Student: The target is UPF0225 protein A7K98_10375 from Enterobacterales: MSTEPCPCGSQQNYDHCCGRYISGTQIAPDAQSLMRSRYTAYQRGNVPWLIESWHQSQRSPGLEQLISANLSETQWLGLNVISHDYNNDSNEAFVTFFARYCEKNQTSAIYERSRFIREEQHWYYVDGVHLQAGRNDTCPCGSGRKYKKCCGQ

The starting minibinder is: NLSDLTEEEREQLEYIRVALRVLRSMKEQREKNGLDSEEAAANGFFMRFMRRRVKRYRRRLRERQRQ

Predicted complex (target, then binder):
Amino acid sequence: MSTEPCPCGSQQNYDHCCGRYISGTQIAPDAQSLMRSRYTAYQRGNVPWLIESWHQSQRSPGLEQLISANLSETQWLGLNVISHDYNNDSNEAFVTFFARYCEKNQTSAIYERSRFIREEQHWYYVDGVHLQAGRNDTCPCGSGRKYKKCCGQ
Amino acid sequence: NLSDLTEEEREQLEYIRVALRVLRSMKEQREKNGLDSEEAAANGFFMRFMRRRVKRYRRRLRERQRQ
Repeated sequence: MSTEPCPCGSQQNYDHCCGRYISGTQIAPDAQSLMRSRYTAYQRGNVPWLIESWHQSQRSPGLEQLISANLSETQWLGLNVISHDYNNDSNEAFVTFFARYCEKNQTSAIYERSRFIREEQHWYYVDGVHLQAGRNDTCPCGSGRKYKKCCGQ
Repeated sequence: NLSDLTEEEREQLEYIRVALRVLRSMKEQREKNGLDSEEAAANGFFMRFMRRRVKRYRRRLRERQRQ
């Protein structure tokens, strides 16, 4: 019986959050849920889910090898989902998030607006665009502090 | 000289080769989807990790050649 909190930061237990999508018992209902499940898969080392949830247009030979290699040296420290944008008449959505990680004892973050598309009732990650926080912006991590005094140090 | 590389160094070279091919493919696909060249080259969630790893491995292998 698992009571582990979901790594995605939803404050739900894994089995009642991302675990439902990763196991295949439920289809992720929106792009944010899919994005959270991919973060959780990175944190848990679930490479099959990362490949399955990536749109086939972005798959190329060697992708699985690269994902596995990166997972072995990366510790994930937290996720903040900042926004979730829909177009009412399309199967396209965008999720903006900030994910903190540690690699080789150096803490860093990914700040990205990620694009998702829905095909045959399944959401897939396609690609994303890097964002840069301004020094005086509220930190994208969700702390409420200015970036320069928080994750931008 | 390739015959002098350790197993770890050979794996690092292979990572660089594969990662650069994958990064190029992802950039080209983004350009086909109408992104301008700057947007197409922007790091996505996974592309950033690949670039950081490639940079680190290249640095290590250059330092080996100097010895």

Tutor: All structures here, and all verdicts on binding, are computed rather than measured.

Student: What is the net effect on binding of arginine in place of the binder's Ala40 and tryptophan in place of its Phe45?

Tutor: No net effect is predicted. Arg40 only grazes target Val129. Trp45 keeps the old ring's packing against target Tyr42, Trp76 and Ile110 and adds some against Glu112, but binder Met26 leaves target Trp54. The starting design remains the current lead.

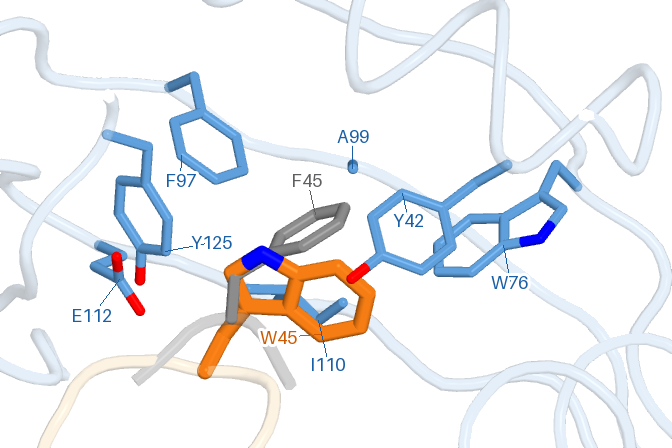
Tryptophan (orange) in place of Phe45 (gray), with target residues in blue, including Tyr42, Trp76 and Ile110. Each close-up shows one of several predicted models, with close polar atoms joined by dashes; the text follows the consensus of the predictions, so the two can differ.

Student: What's the effect of tyrosine in place of Arg30 and lysine in place of Phe49?

Tutor: Neutral, by prediction. Tyr30 hydrogen-bonds to target Asp127, where arginine packed. Lys49 trades packing on target Asn70 and Tyr101 for a hydrogen bond to Thr74 and a salt bridge with Glu103. Binder Arg53 and Arg56 lose their bridges to that glutamate, so the changes may cancel.

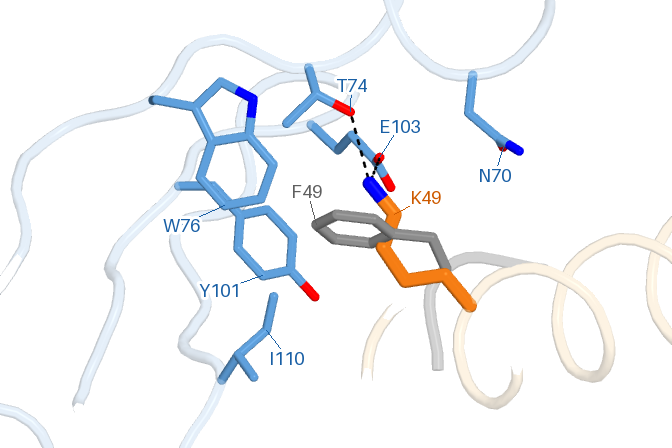
Lysine in place of Phe49, near target Thr74, Tyr101 and Glu103.

Student: Which way does affinity move with glutamate in place of Val18 and tyrosine in place of Arg30?

Tutor: Downward, in the model. Valine rests against target Gly62 and Leu66, whereas glutamate hardly reaches that leucine. Tyr30 contacts target Gln58 as well as Asp127. A charge probably suits the leucine poorly, but either swap could be responsible.

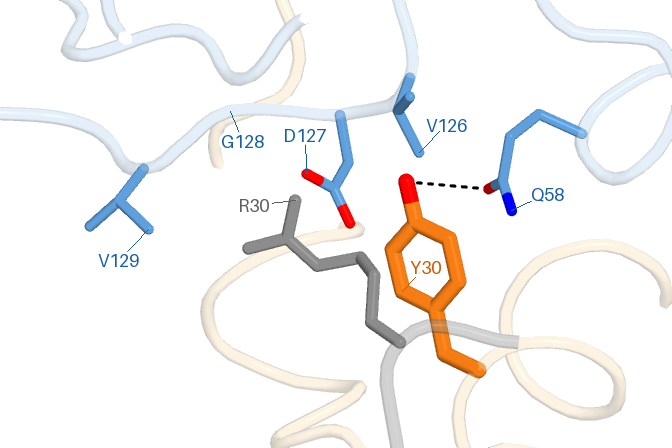
Tyrosine in place of Arg30, near target Gln58 and Asp127.

Student: What is the net effect of methionine in place of Tyr15?

Tutor: A predicted loss in binding. Tyrosine lies against target Leu66 and Ala69 and hydrogen-bonds to Asn70. Methionine has neither ring nor hydroxyl, which may matter, though this design cannot be placed reliably on the target.

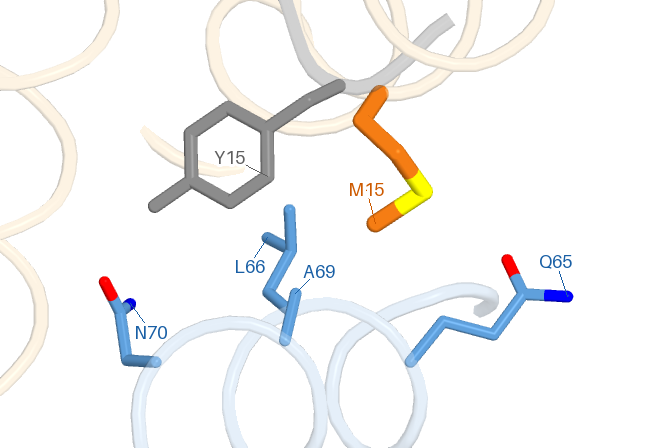
Methionine in place of Tyr15, near target Leu66, Ala69 and Asn70.

Student: What about tyrosine in place of Arg30 with alanine in place of Asn43?

Tutor: Negative, as modelled. Tyr30 replaces packing with hydrogen bonds to target Gln58 and Asp127, while Ala43, in a binder loop, loses a faint touch on target His130. Binder Met26 also leaves target Trp54, but it does so in neutral designs too, so the cause is unclear.

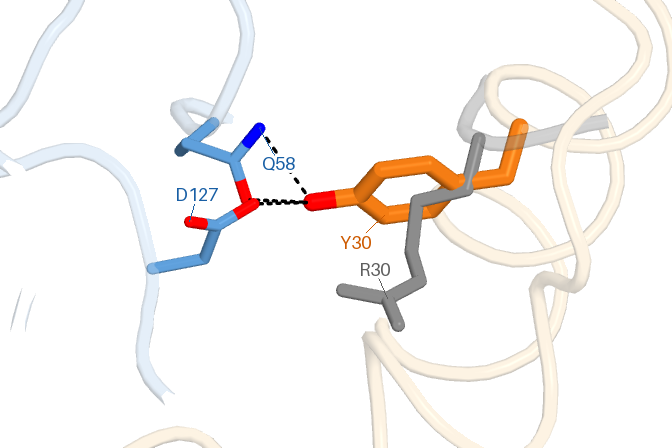
Tyrosine in place of Arg30, near target Gln58 and Asp127, with the old binder overlaid on the new pose.

Student: Where does affinity go with isoleucine in place of Val18 and tryptophan in place of Phe45?

Tutor: Upward, by prediction. Ile18 still meets target Gly62 and Leu66, and Trp45 still meets target Tyr42, Trp76 and Ile110. Larger nonpolar side chains may fill these sites better, though neither swap is tested alone. Both carry forward into the current lead.

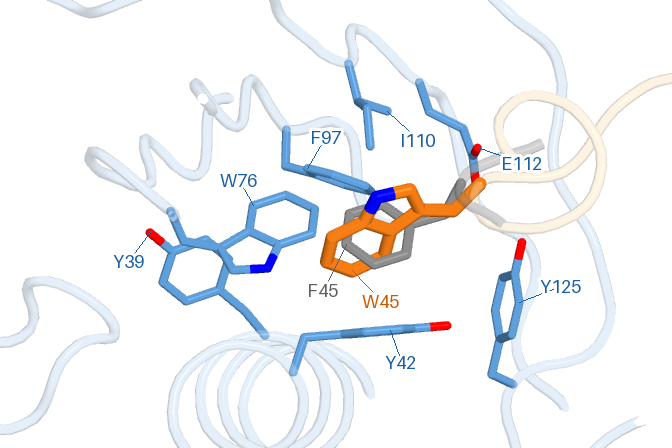
Tryptophan in place of Phe45, among target Tyr42, Trp76 and Ile110.

Student: What is the net result of giving that lead valine in place of Trp45?

Tutor: A computed loss in binding. Valine keeps the backbone hydrogen bond to target Glu112 and the contact with Ile110. It loses target Tyr42 and Trp76, apparently with nothing to compensate.

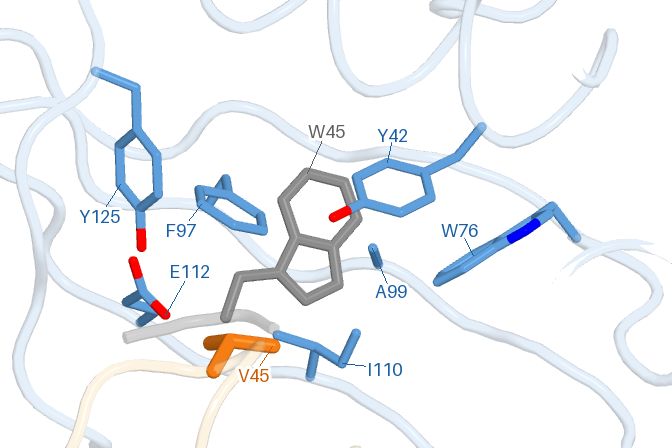
Valine in place of Trp45, near target Tyr42, Trp76 and Ile110.

Student: And serine in place of Trp45?

Tutor: Neutral, the prediction says. Serine loses the same aromatic contacts but adds a hydrogen bond to target Glu112. Its hydroxyl may supply compensation that valine cannot. The current lead keeps tryptophan.

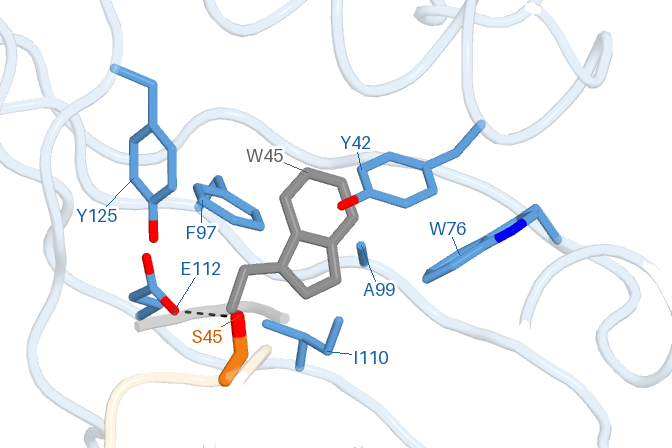
Serine in place of Trp45, near target Trp76, Ile110 and Glu112.

Student: Which direction does affinity take with tryptophan in place of Arg52?

Tutor: Downward, as computed. Arginine, on the binder's third helix, hydrogen-bonds to target Tyr101, while tryptophan leans on target Glu103 instead. A flexible, positive side chain plausibly suits this polar, acidic patch better than a bulky ring.

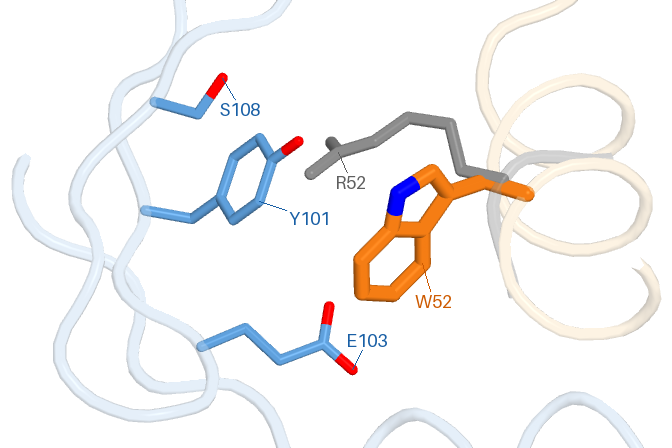
Tryptophan in place of Arg52, near target Tyr101, Glu103 and Ser108.

Student: What is the net effect of arginine in place of Ser25 and lysine in place of Met26?

Tutor: Essentially no change in predicted binding. Arg25, like serine, only skims the target around Ser60. Lys26 exchanges packing on target Trp54 and Gln58 for a hydrogen bond to the latter, perhaps an even trade. Neither swap is kept.

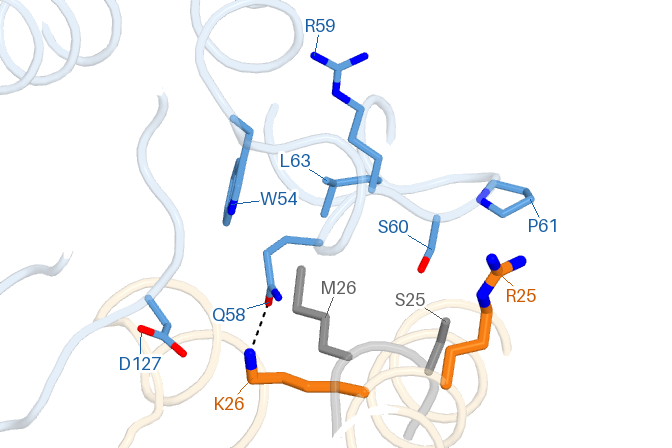
Arginine in place of Ser25 and lysine in place of Met26, near target Trp54, Gln58 and Ser60.

Student: What's the verdict on histidine in place of Met26 and phenylalanine in place of Arg52?

Tutor: Negative, in the model. His26 keeps target Gln58 but loses Trp54. Phe52 gives up the hydrogen bond to target Tyr101 and finds no lasting partner. That echoes tryptophan at this position, although either swap may contribute.

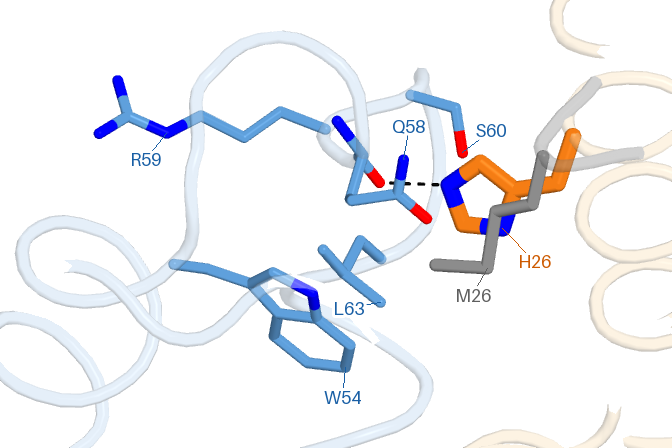
Histidine in place of Met26, near target Trp54 and Gln58.

Student: How does affinity move with glutamine in place of Gly44 and methionine in place of Arg48?

Tutor: Steeply downward, by prediction. Gln44 loses glycine's backbone hydrogen bond with target Gly128 and reaches Ile110, Glu112 and His130. Met48 abandons arginine's hydrogen bond to target His130 and settles against Trp76 and Tyr101. The binder shifts, and its Trp45 loses the backbone bond to target Glu112, so the new contacts seem to displace better ones.

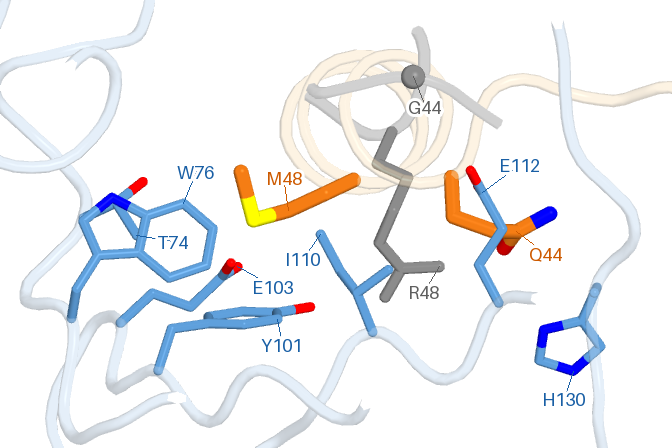
Glutamine in place of Gly44 and methionine in place of Arg48, near target Trp76, Glu112 and His130, with the old binder overlaid on the new pose.

Student: What is the net effect of arginine in place of Glu14 and lysine in place of Met50?

Tutor: A large predicted loss in binding, with no dependable pose. Glu14 only brushes target Gln65, but Met50 sits against target Leu66. Putting a charge on that nonpolar contact is a plausible cause, though the swaps aren't separated.

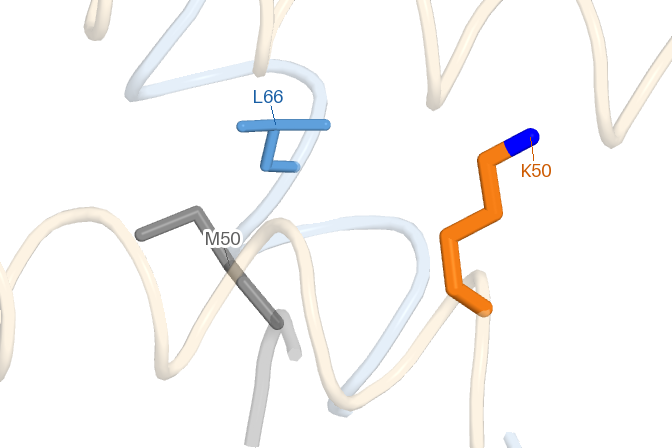
Lysine in place of Met50, beside target Leu66, with the variant overlaid on the earlier pose.

Student: What does tyrosine in place of Arg30 do alone?

Tutor: Negative, as computed. Tyrosine touches and hydrogen-bonds to target Asp127, but cannot form the salt bridge that arginine makes in the current lead. The charge pairing appears useful.

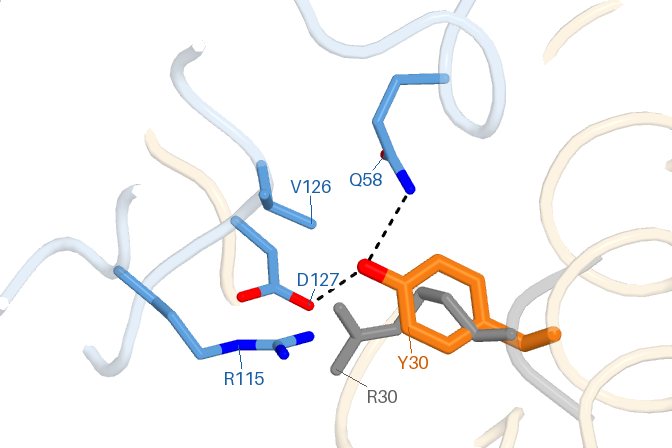
Tyrosine in place of Arg30, near target Gln58, Arg115 and Asp127.

Student: Which way does affinity go with valine in place of Trp45 and isoleucine in place of Arg52?

Tutor: Far downward, in the prediction. Val45 touches target Phe97, Ile110 and Glu112 but again loses Tyr42 and Trp76. Ile52 drops the bond to target Tyr101 and holds nothing steadily. Valine alone costs less, suggesting that removing Arg52 adds to the damage.

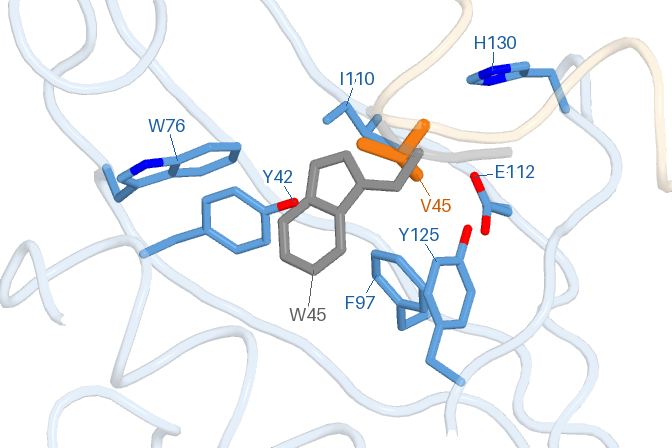
Valine in place of Trp45, near target Phe97, Ile110 and Glu112.

Student: What is the net effect of asparagine in place of Gly44 and leucine in place of Arg53?

Tutor: A predicted gain in binding, and both swaps join the current lead. Asn44 preserves the backbone bond with target Gly128 and adds a hydrogen bond to Asp127. Leu53 surrenders a hydrogen bond to target Asn70 and salt bridges with Glu73 and Glu103, while binder Trp45 gains packing and a hydrogen bond with target Tyr101. The gains presumably outweigh the losses, but neither swap earns sole credit.

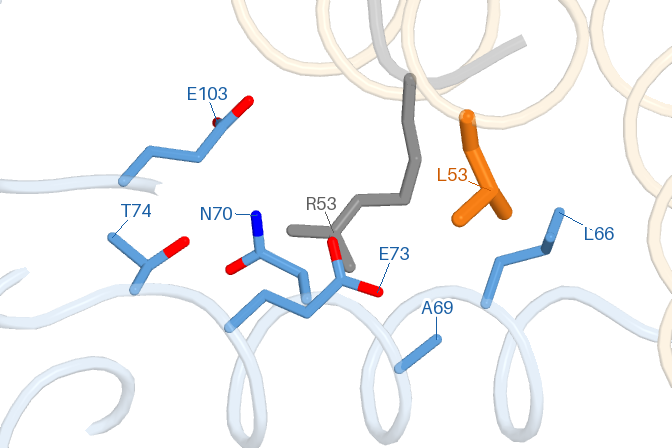
Leucine in place of Arg53, near target Asn70, Glu73 and Glu103.

Student: How do arginine in place of Ile18 and tryptophan in place of Asn43 affect binding?

Tutor: Negatively, and by a wide predicted margin. Ile18 lies against target Gly62 and Leu66, and Asn43 shares a backbone hydrogen bond with target His130. Charge at the first site or bulk at the second could interfere, but the new pose is too uncertain to tell.

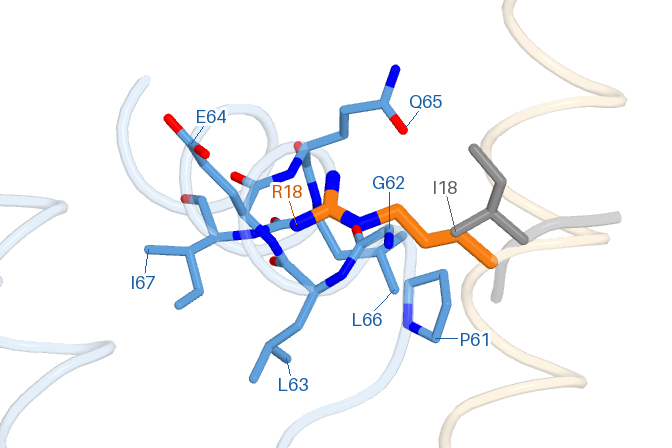
Arginine in place of Ile18, near target Gly62 and Leu66, with the variant overlaid on the earlier pose.

Student: Where does affinity move with alanine in place of Val22?

Tutor: Upward, as modelled, so the swap is kept. Valine touches target Leu66, whereas alanine meets Leu63. Binder Leu53 now reaches target Leu66 and Asn70, and binder Tyr57 hydrogen-bonds to that asparagine. The smaller side chain may let the helices settle more snugly, although binder Met26 leaves target Trp54 and binder Asn44 loses its backbone bond to target Gly128.

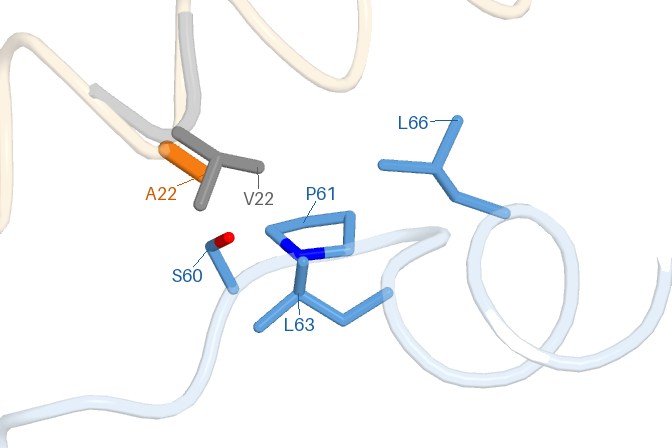
Alanine in place of Val22, near target Leu63 and Leu66.

Student: Which design is best overall?

Tutor: That one, which carries Ile18, Ala22, Asn44, Trp45 and Leu53. It is predicted to bind far better than the start, with a confidently modelled interface.

Its sequence is: NLSDLTEEEREQLEYIRIALRALRSMKEQREKNGLDSEEAAANNWFMRFMRRLVKRYRRRLRERQRQ

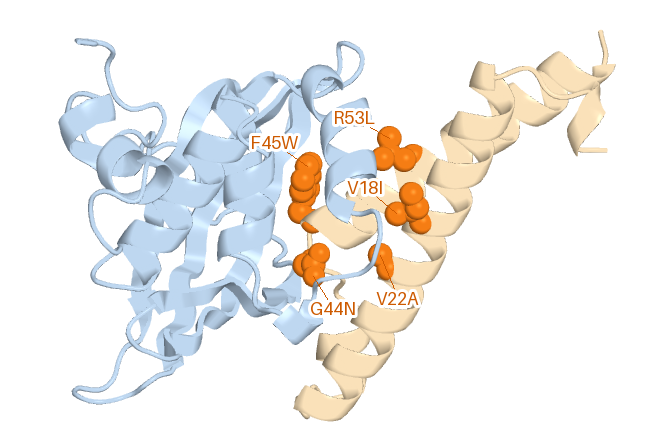
The final complex, with the target pale blue, the binder pale orange and the changed side chains as orange spheres.

Student: So what does this target want from a binder?

Tutor: The predictions favor nonpolar cover for the target helix bearing Leu63 and Leu66, supplied by binder Tyr15, Ile18, Phe46, Met50 and Leu53, with a small alanine at position 22. They favor keeping binder Trp45 among target Tyr42, Trp76, Tyr101 and Ile110, although hydrogen-bonding serine does about as well in an earlier lead.

Around that core they favor polar partners: binder Arg30 and Asn44 for target Asp127, binder Arg48 for target His130, and binder Arg52 for target Tyr101 or Glu103. They disfavor methionine at binder position 15, valine at 45 and hydrophobic replacements at 52. Charges at 18 or 50 and bulky residues at 43 or 44 also look unfavorable, though that evidence comes only from paired swaps.